Q: The starting design is a 70-residue minibinder against a DUF5072 domain-containing protein.

Target: MYKQLGLVDLISAIQKKVQDNTGAKCYDSVPDNAPSPFYFAEVIGKRPAHSKTMWRDIFTVWIHAIAEPGGSSVQIYELIQNLEEALSEDIELPEGFDLIMQTNNGVQTIKTDETNEKHAVLAYEFMICYGFKCKI

Starting design: SEAEEIREIARFIEEAAEEAFRLQMKNVEKVRRQFGPIVGSVLEGSISLRKRSFKKRLRREVDELLRRVQ

Here is the predicted structure of the unmutated complex.
């Protein structure tokens, strides 16, 4: 029997890294009254990526950046840059899980929401090994 | 007063919207059970962002109306 990484553990690791390195709040569930700017992280996919020697999954995560209301794009570009810099450092996983690859798949969209807040979505992939295939 | 009427209408609209979003959130749990936790979380995130956007926009519209009558 082997343990796979729980989605809560993954999201918590992402939240911690983003908050520590940007100083901005990163939610896993956005409160009704959340003041912009903020980040919001969600897992949007999980697929097996096992090798001959390793049990591995790839998790796809979207991280939203929401800027304050205004006419300038400066803040949303700064939020994007700060997020990419924060995640240039690997997330820290619980013991028993090894991060094999953390990939920035880039900005997927930038738009202005109904609240006049700029909203960017960035996609990241995390390949996580949770055990070695062993013949004993 | 006209301002009080505007505030009362705004409270009514907000309460009706809150009920509508609550029903959507109940559907998230059904989706989570049928399609798994990832699909459920994506739906929940979408609903949460839309609810926040609605409430901020309603407040802005109400404040503008109040400014005109006060």
């Amino acid at each position: 029997m082997y343990k796979q990484l729980g989605l809560v553990d993954l999201i918590s690791a992402i939240q911690k890294k983003v908050q520590d390195n940007t100083g901005a709040k990163c939610y896993d569930s956005v409160p009704d009254n959340a003041p912009s700017p903020f980040y919001f992280a969600e897992v949007i996919g999980k697929r097996p990526a096992h090798s001959k020697t390793m049990w591995r999954d790839i998790f796809t995560v979207w991280i939203h950046a929401i800027a304050e209301p205004g006419g300038s794009s400066v803040q949303i570009y700064e939020l994007i840059q700060n997020l990419e810099e924060a995640l240039s450092e690997d997330i820290e996983l619980p013991e028993g899980f090894d991060l094999i690859m953390q990939t920035n798949n880039g900005v997927q969209t930038i738009k202005t929401d109904e609240t006049n807040e700029k909203h960017a979505v960035l996609a990241y992939e995390f390949m996580i090994c949770y055990g070695f295939k062993c013949k004993i | 007063s006209e301002a009080e009427e505007i505030r009362e209408i705004a409270r009514f609209i907000e309460e009706a919207a809150e009920e509508a979003f609550r029903l959507q959130m109940k559907n998230v749990e059904k989706v989570r059970r049928q399609f798994g936790p990832i699909v459920g979380s994506v739906l929940e995130g979408s609903i949460s962002l839309r609810k926040r956007s609605f409430k901020k926009r309603l407040r802005r519209e109400v404040d503008e109306l109040l400014r005109r009558v006060q």

How does it sit?

A: All structures and binding effects here are computed, not measured. The binder mainly uses its second helix. Pro37 rests on target Leu7, Ile38 on target Leu7 and strand residues Val43 to Lys46, Val42 on target Ile44, and Leu49 on target Val30 and Phe40. Farther along, binder Lys51, Arg52, Lys55 and Arg57 form salt bridges with acidic target residues.

Q: Each variant builds on the best design so far, the incumbent. Is the V42L variant a weaker or stronger partner?

A: Weaker, it is predicted. Binder Val42 lies against target Ile44, but with leucine no reliable pose emerges. The longer side chain may fit poorly against that strand.

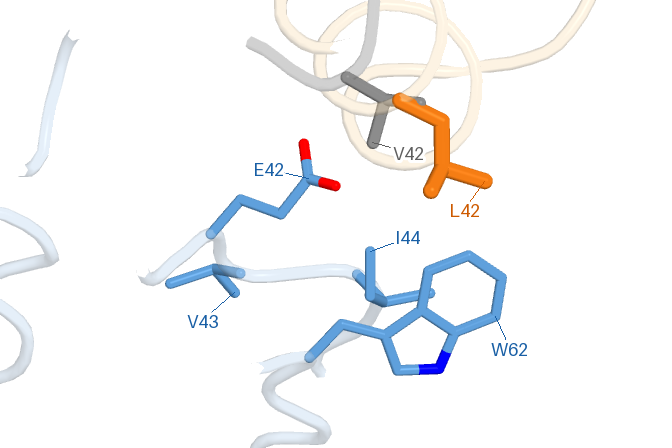
V42L beside target Glu42, Val43 and Ile44, with the old side chain gray, the new one orange and target residues blue. Dashes in these pictures mark polar contacts in a single prediction; the discussion ignores those that don't recur across predictions.

Q: Are G45L, L49W and K51Y together likely to harm binding?

A: Yes, severe harm is predicted. Binder Gly45 grazes target Phe40 and Glu42, Leu49 covers the neighboring hydrophobic patch, and Lys51 pairs with target Asp32. The variant cannot be placed confidently; crowding or the missing charge could be responsible.

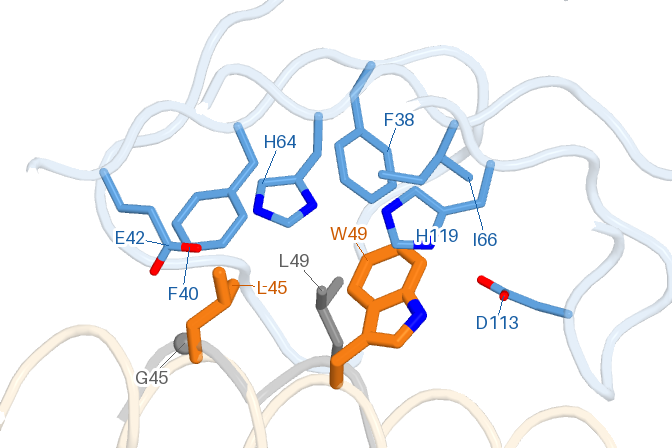
L49W and G45L, overlaid on the earlier pose, near target Phe40, Glu42 and Ile66.

Q: How would binding shift with R52K?

A: It would likely weaken sharply. Binder Arg52 lies against target Asp32 and Phe38, hydrogen-bonds to the Ala34 backbone and pairs with Glu117. Lysine yields no dependable pose, suggesting that positive charge alone is insufficient.

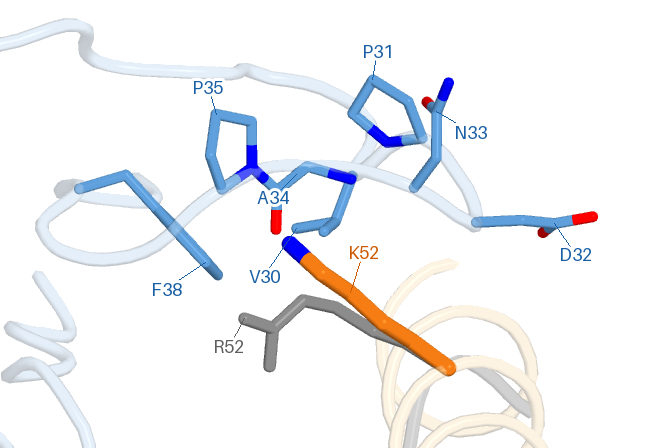
R52K, overlaid on the earlier pose, near target Asp32, Ala34 and Phe38.

Q: How does a variant with L49I, K56L and R57A compare with the incumbent?

A: Its predicted affinity falls far short. It reshapes the side chain facing target Val30 and Phe40 and removes positive charges beside target Thr115 and Glu114. The pose becomes uncertain, and no single change can be blamed.

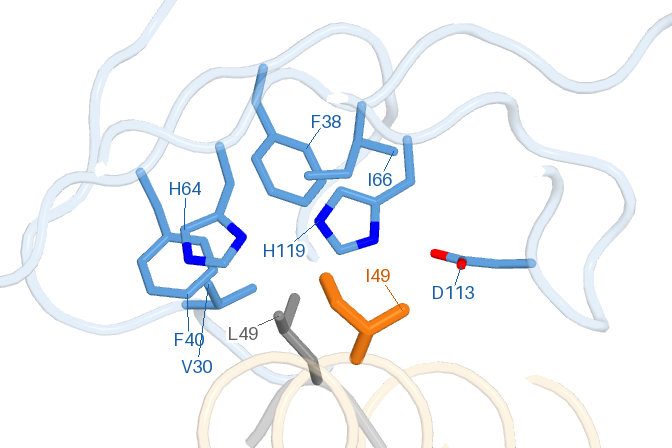
L49I near target Val30, Phe40 and Ile66.

Q: Is R52N bad news for binding?

A: Yes, very bad in the prediction, with no trustworthy pose. Asparagine may be too short to reach both target Phe38 and Glu117 as arginine does.

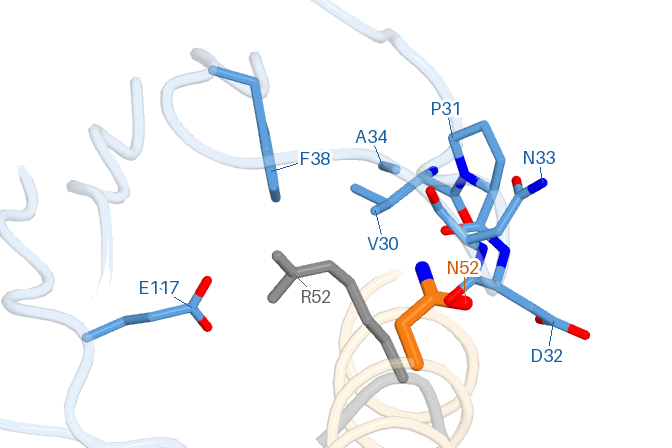
R52N, overlaid on the earlier pose, near target Asp32, Phe38 and Glu117.

Q: Does R60Q make a weaker or stronger partner?

A: Stronger, by prediction, and it becomes the incumbent. Binder Arg60 only brushes target Glu114, whereas glutamine hydrogen-bonds to the target's Thr115 backbone. Binder Lys56 also gains contact with target Glu117. These gains apparently outweigh a lost salt bridge between binder Arg57 and target Glu114.

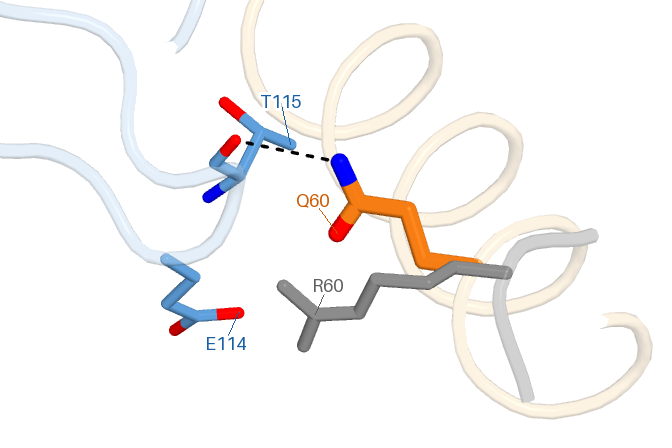
R60Q near target Glu114 and Thr115.

Q: With R60Q carried forward, is V42L likely to be harmful?

A: Yes, a large loss is expected. Valine's contact with target Ile44 again gives way to an uncertain pose, suggesting that shape matters here beyond hydrophobicity.

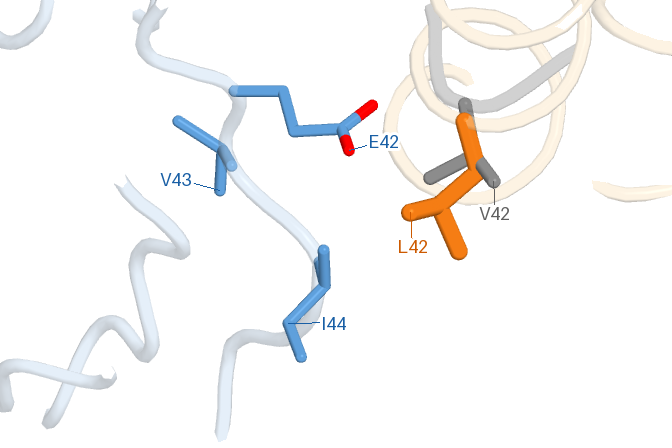
V42L near target Glu42, Val43 and Ile44.

Q: How would binding shift if this incumbent took on R52K?

A: It is again predicted to weaken greatly, with no settled pose. Lysine lacks arginine's flat, branched tip, which may help it engage target Ala34, Phe38 and Glu117 together.

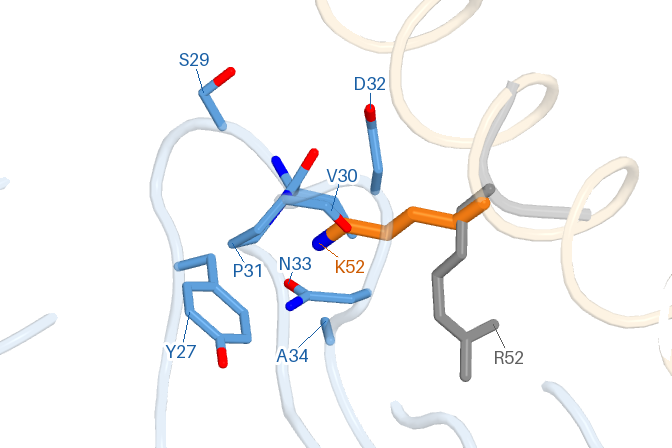
R52K, overlaid on the earlier pose, near target Val30, Asp32 and Ala34.

Q: How does the K55M variant compare in affinity?

A: It is computed to fall short of the incumbent. Binder Lys55 forms a salt bridge with target Asp32, while neutral methionine finds no lasting contact. That charge pair probably contributes.

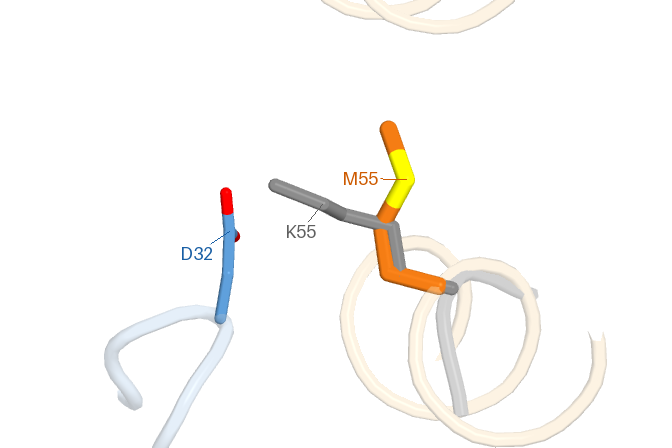
K55M near target Asp32.

Q: Is combining I38Y, V42L and R52K bad news?

A: Yes, modelled binding is far poorer, without a reliable pose. Tyrosine adds bulk where binder Ile38 fits against target Leu7 and the strand, but the other changes each hurt alone, so its own effect is unknown.

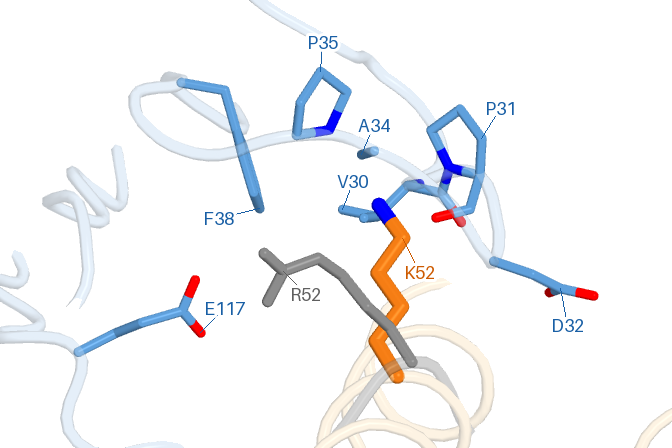
R52K from the combined variant, overlaid on the earlier pose, near target Asp32, Phe38 and Glu117.

Q: Do R52L, S53Q and R57Q make a weaker or stronger partner?

A: Much weaker, it is predicted, and the placement is unclear. Leucine cannot reproduce arginine's polar bonds to target Ala34 and Glu117. Binder Ser53 and Arg57 only skim the target loop around Thr115, but their changes may also contribute.

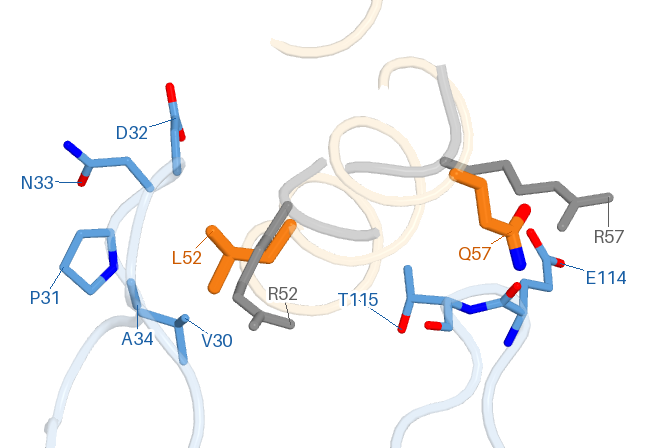
R52L and R57Q, overlaid on the earlier pose, near target Asp32, Ala34, Glu114 and Thr115.

Q: Is Q60Y likely to harm binding?

A: Yes, harm is expected. Tyrosine makes no consistent contact where glutamine bonds to the target's Thr115 backbone, and binder Lys56 loses its packing against target Glu117. Both losses plausibly matter.

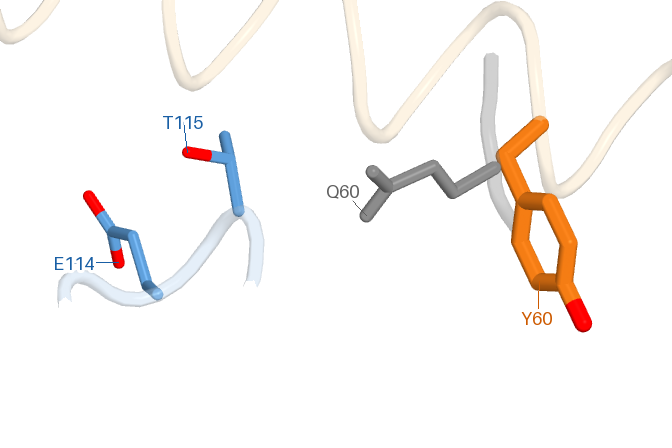
Q60Y near target Glu114 and Thr115.

Q: How would binding shift with L49F?

A: It is predicted to strengthen greatly, making this the incumbent. Phenylalanine keeps leucine's contacts with target Val30 and Phe40 and also reaches Ile66 and His119, while binder Arg52 gains contact with target Pro31. The ring seems to fill this largely hydrophobic patch more completely.

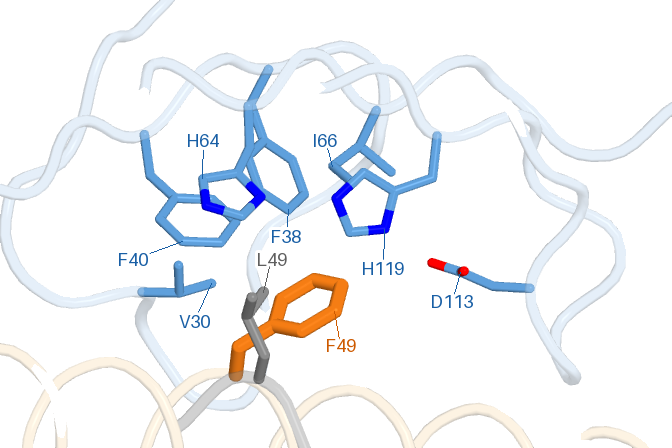
L49F near target Val30, Phe40, Ile66 and His119.

Q: How does the S53E variant compare with the incumbent, now carrying L49F and R60Q?

A: Its computed affinity falls far short. Binder Ser53 lightly touches target Glu114 and Thr115; glutamate leaves no convincing pose. Repulsion from target Asp113, Glu114 and Glu117 is a plausible cause.

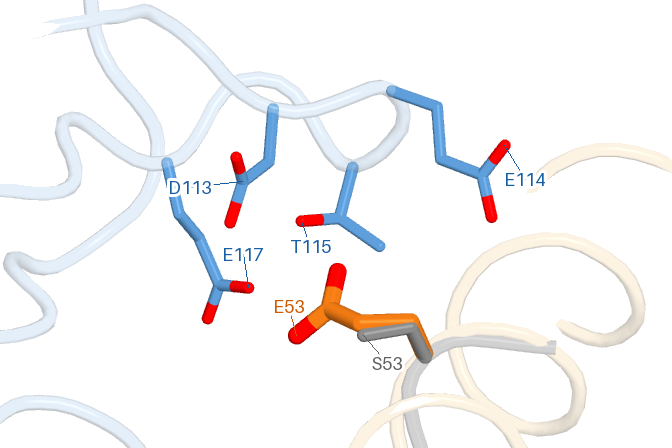
S53E, overlaid on the earlier pose, near target Asp113, Glu114, Thr115 and Glu117.

Q: Is S53L bad news for binding?

A: Yes, a large drop is predicted. The binder shifts, leucine finds no stable contact in place of serine's glancing ones, and binder Arg52 loses target Pro31. This incumbent may be unable to accommodate the extra bulk.

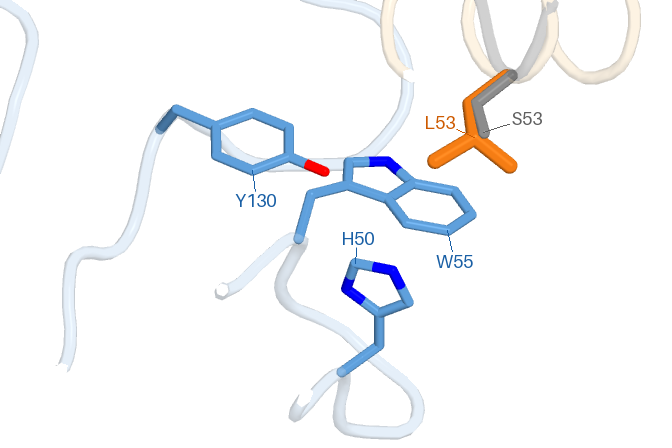
S53L, with the old binder overlaid on the new pose, near target His50, Trp55 and Tyr130.

Q: Is the R57S variant a weaker or stronger partner?

A: Far weaker in the prediction, with no dependable pose. Binder Arg57 now only grazes target Glu114 and Thr115, so its contacts do not explain the loss.

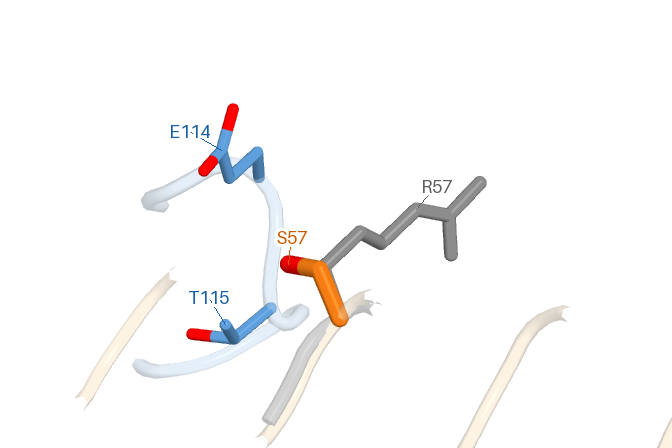
R57S, overlaid on the earlier pose, near target Glu114 and Thr115.

Q: Is I38H likely to be harmful?

A: Yes, it is expected to be very harmful. Binder Ile38 nestles against target Leu7 and Val43 to Lys46, whereas histidine leaves the pose unresolved. A flat, polar ring probably suits that site poorly.

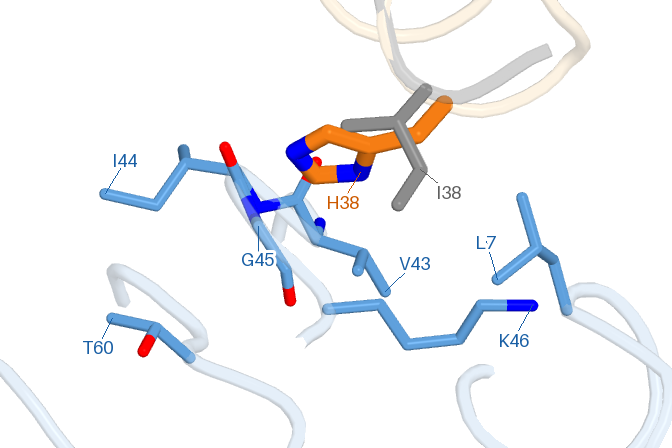
I38H, overlaid on the earlier pose, near target Leu7 and Val43 to Lys46.

Q: How would binding shift with P37E, R52Y and S53L?

A: It is predicted to strengthen, and this variant becomes the incumbent. Binder Glu37 touches target Leu7, as proline does. Binder Tyr52 gives up arginine's salt bridge and backbone bond, but lies against target Val30, Ala34, Phe38 and Glu117, hydrogen-bonding to the last. Binder Leu53 now rests along target Asp113 to Thr115, and binder Lys56 gains a hydrogen bond to target Ser36. Since S53L alone fares badly, its effect seems to depend on the accompanying changes, and none can be credited separately.

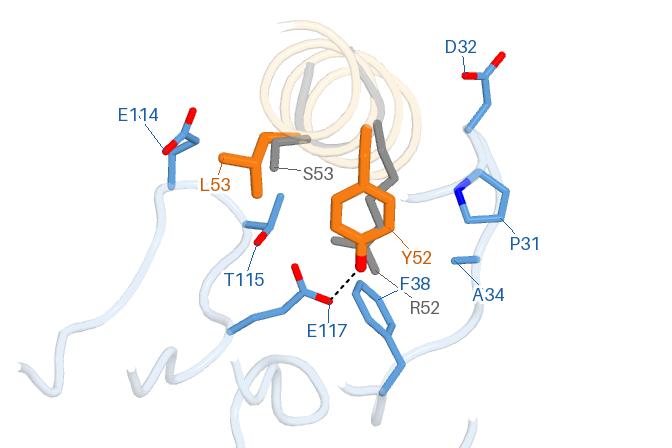
R52Y and S53L near target Ala34, Phe38, Glu114, Thr115 and Glu117.

Q: How does the R57K variant compare with that incumbent?

A: It matches it closely in predicted affinity, so the incumbent stays. Lysine, like arginine, is positive and just brushes target Glu114 and Thr115.

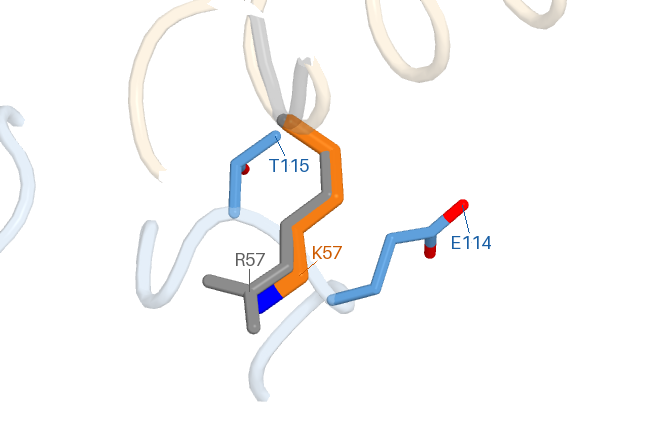
R57K near target Glu114 and Thr115.

Q: Which design is best overall?

A: The one carrying P37E, L49F, R52Y, S53L and R60Q. It is predicted to bind far better than the start, with a confidently modelled interface.

Final design: SEAEEIREIARFIEEAAEEAFRLQMKNVEKVRRQFGEIVGSVLEGSISFRKYLFKKRLRQEVDELLRRVQ

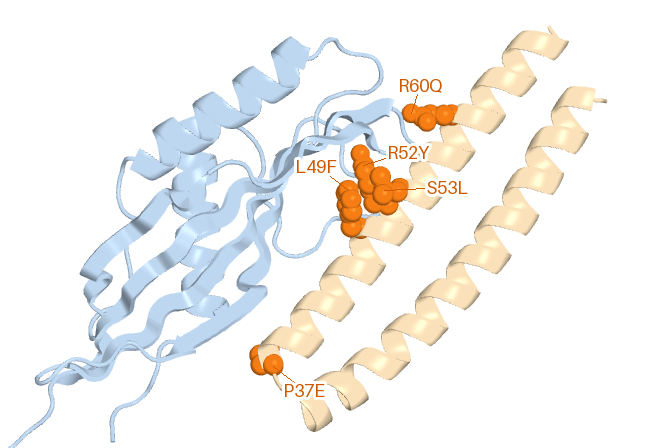
The final complex, with the target pale blue, the binder pale orange and side chains differing from the start as orange spheres.

Q: What does this target want from a binder?

A: The predictions favor a helix with hydrophobic anchors: branched Ile38 against target Leu7 and the strand, compact Val42 on target Ile44, and aromatic Phe49 on target Val30, Phe40, Ile66 and His119. Binder position 52 appears to need a large side chain that both packs against target Phe38 and bonds to Glu117: arginine, or tyrosine in the company of binder Glu37 and Leu53.

Around these, they favor binder Lys51 and Lys55 pairing with target Asp32, Lys56 pairing with target Glu117, a positive residue at 57, and Gln60 bonding to the target's Thr115 backbone. In the binder, they disfavor histidine at 38, leucine at 42, lysine or asparagine at 52, glutamate or an unaccompanied leucine at 53, methionine at 55, serine at 57 and tyrosine at 60.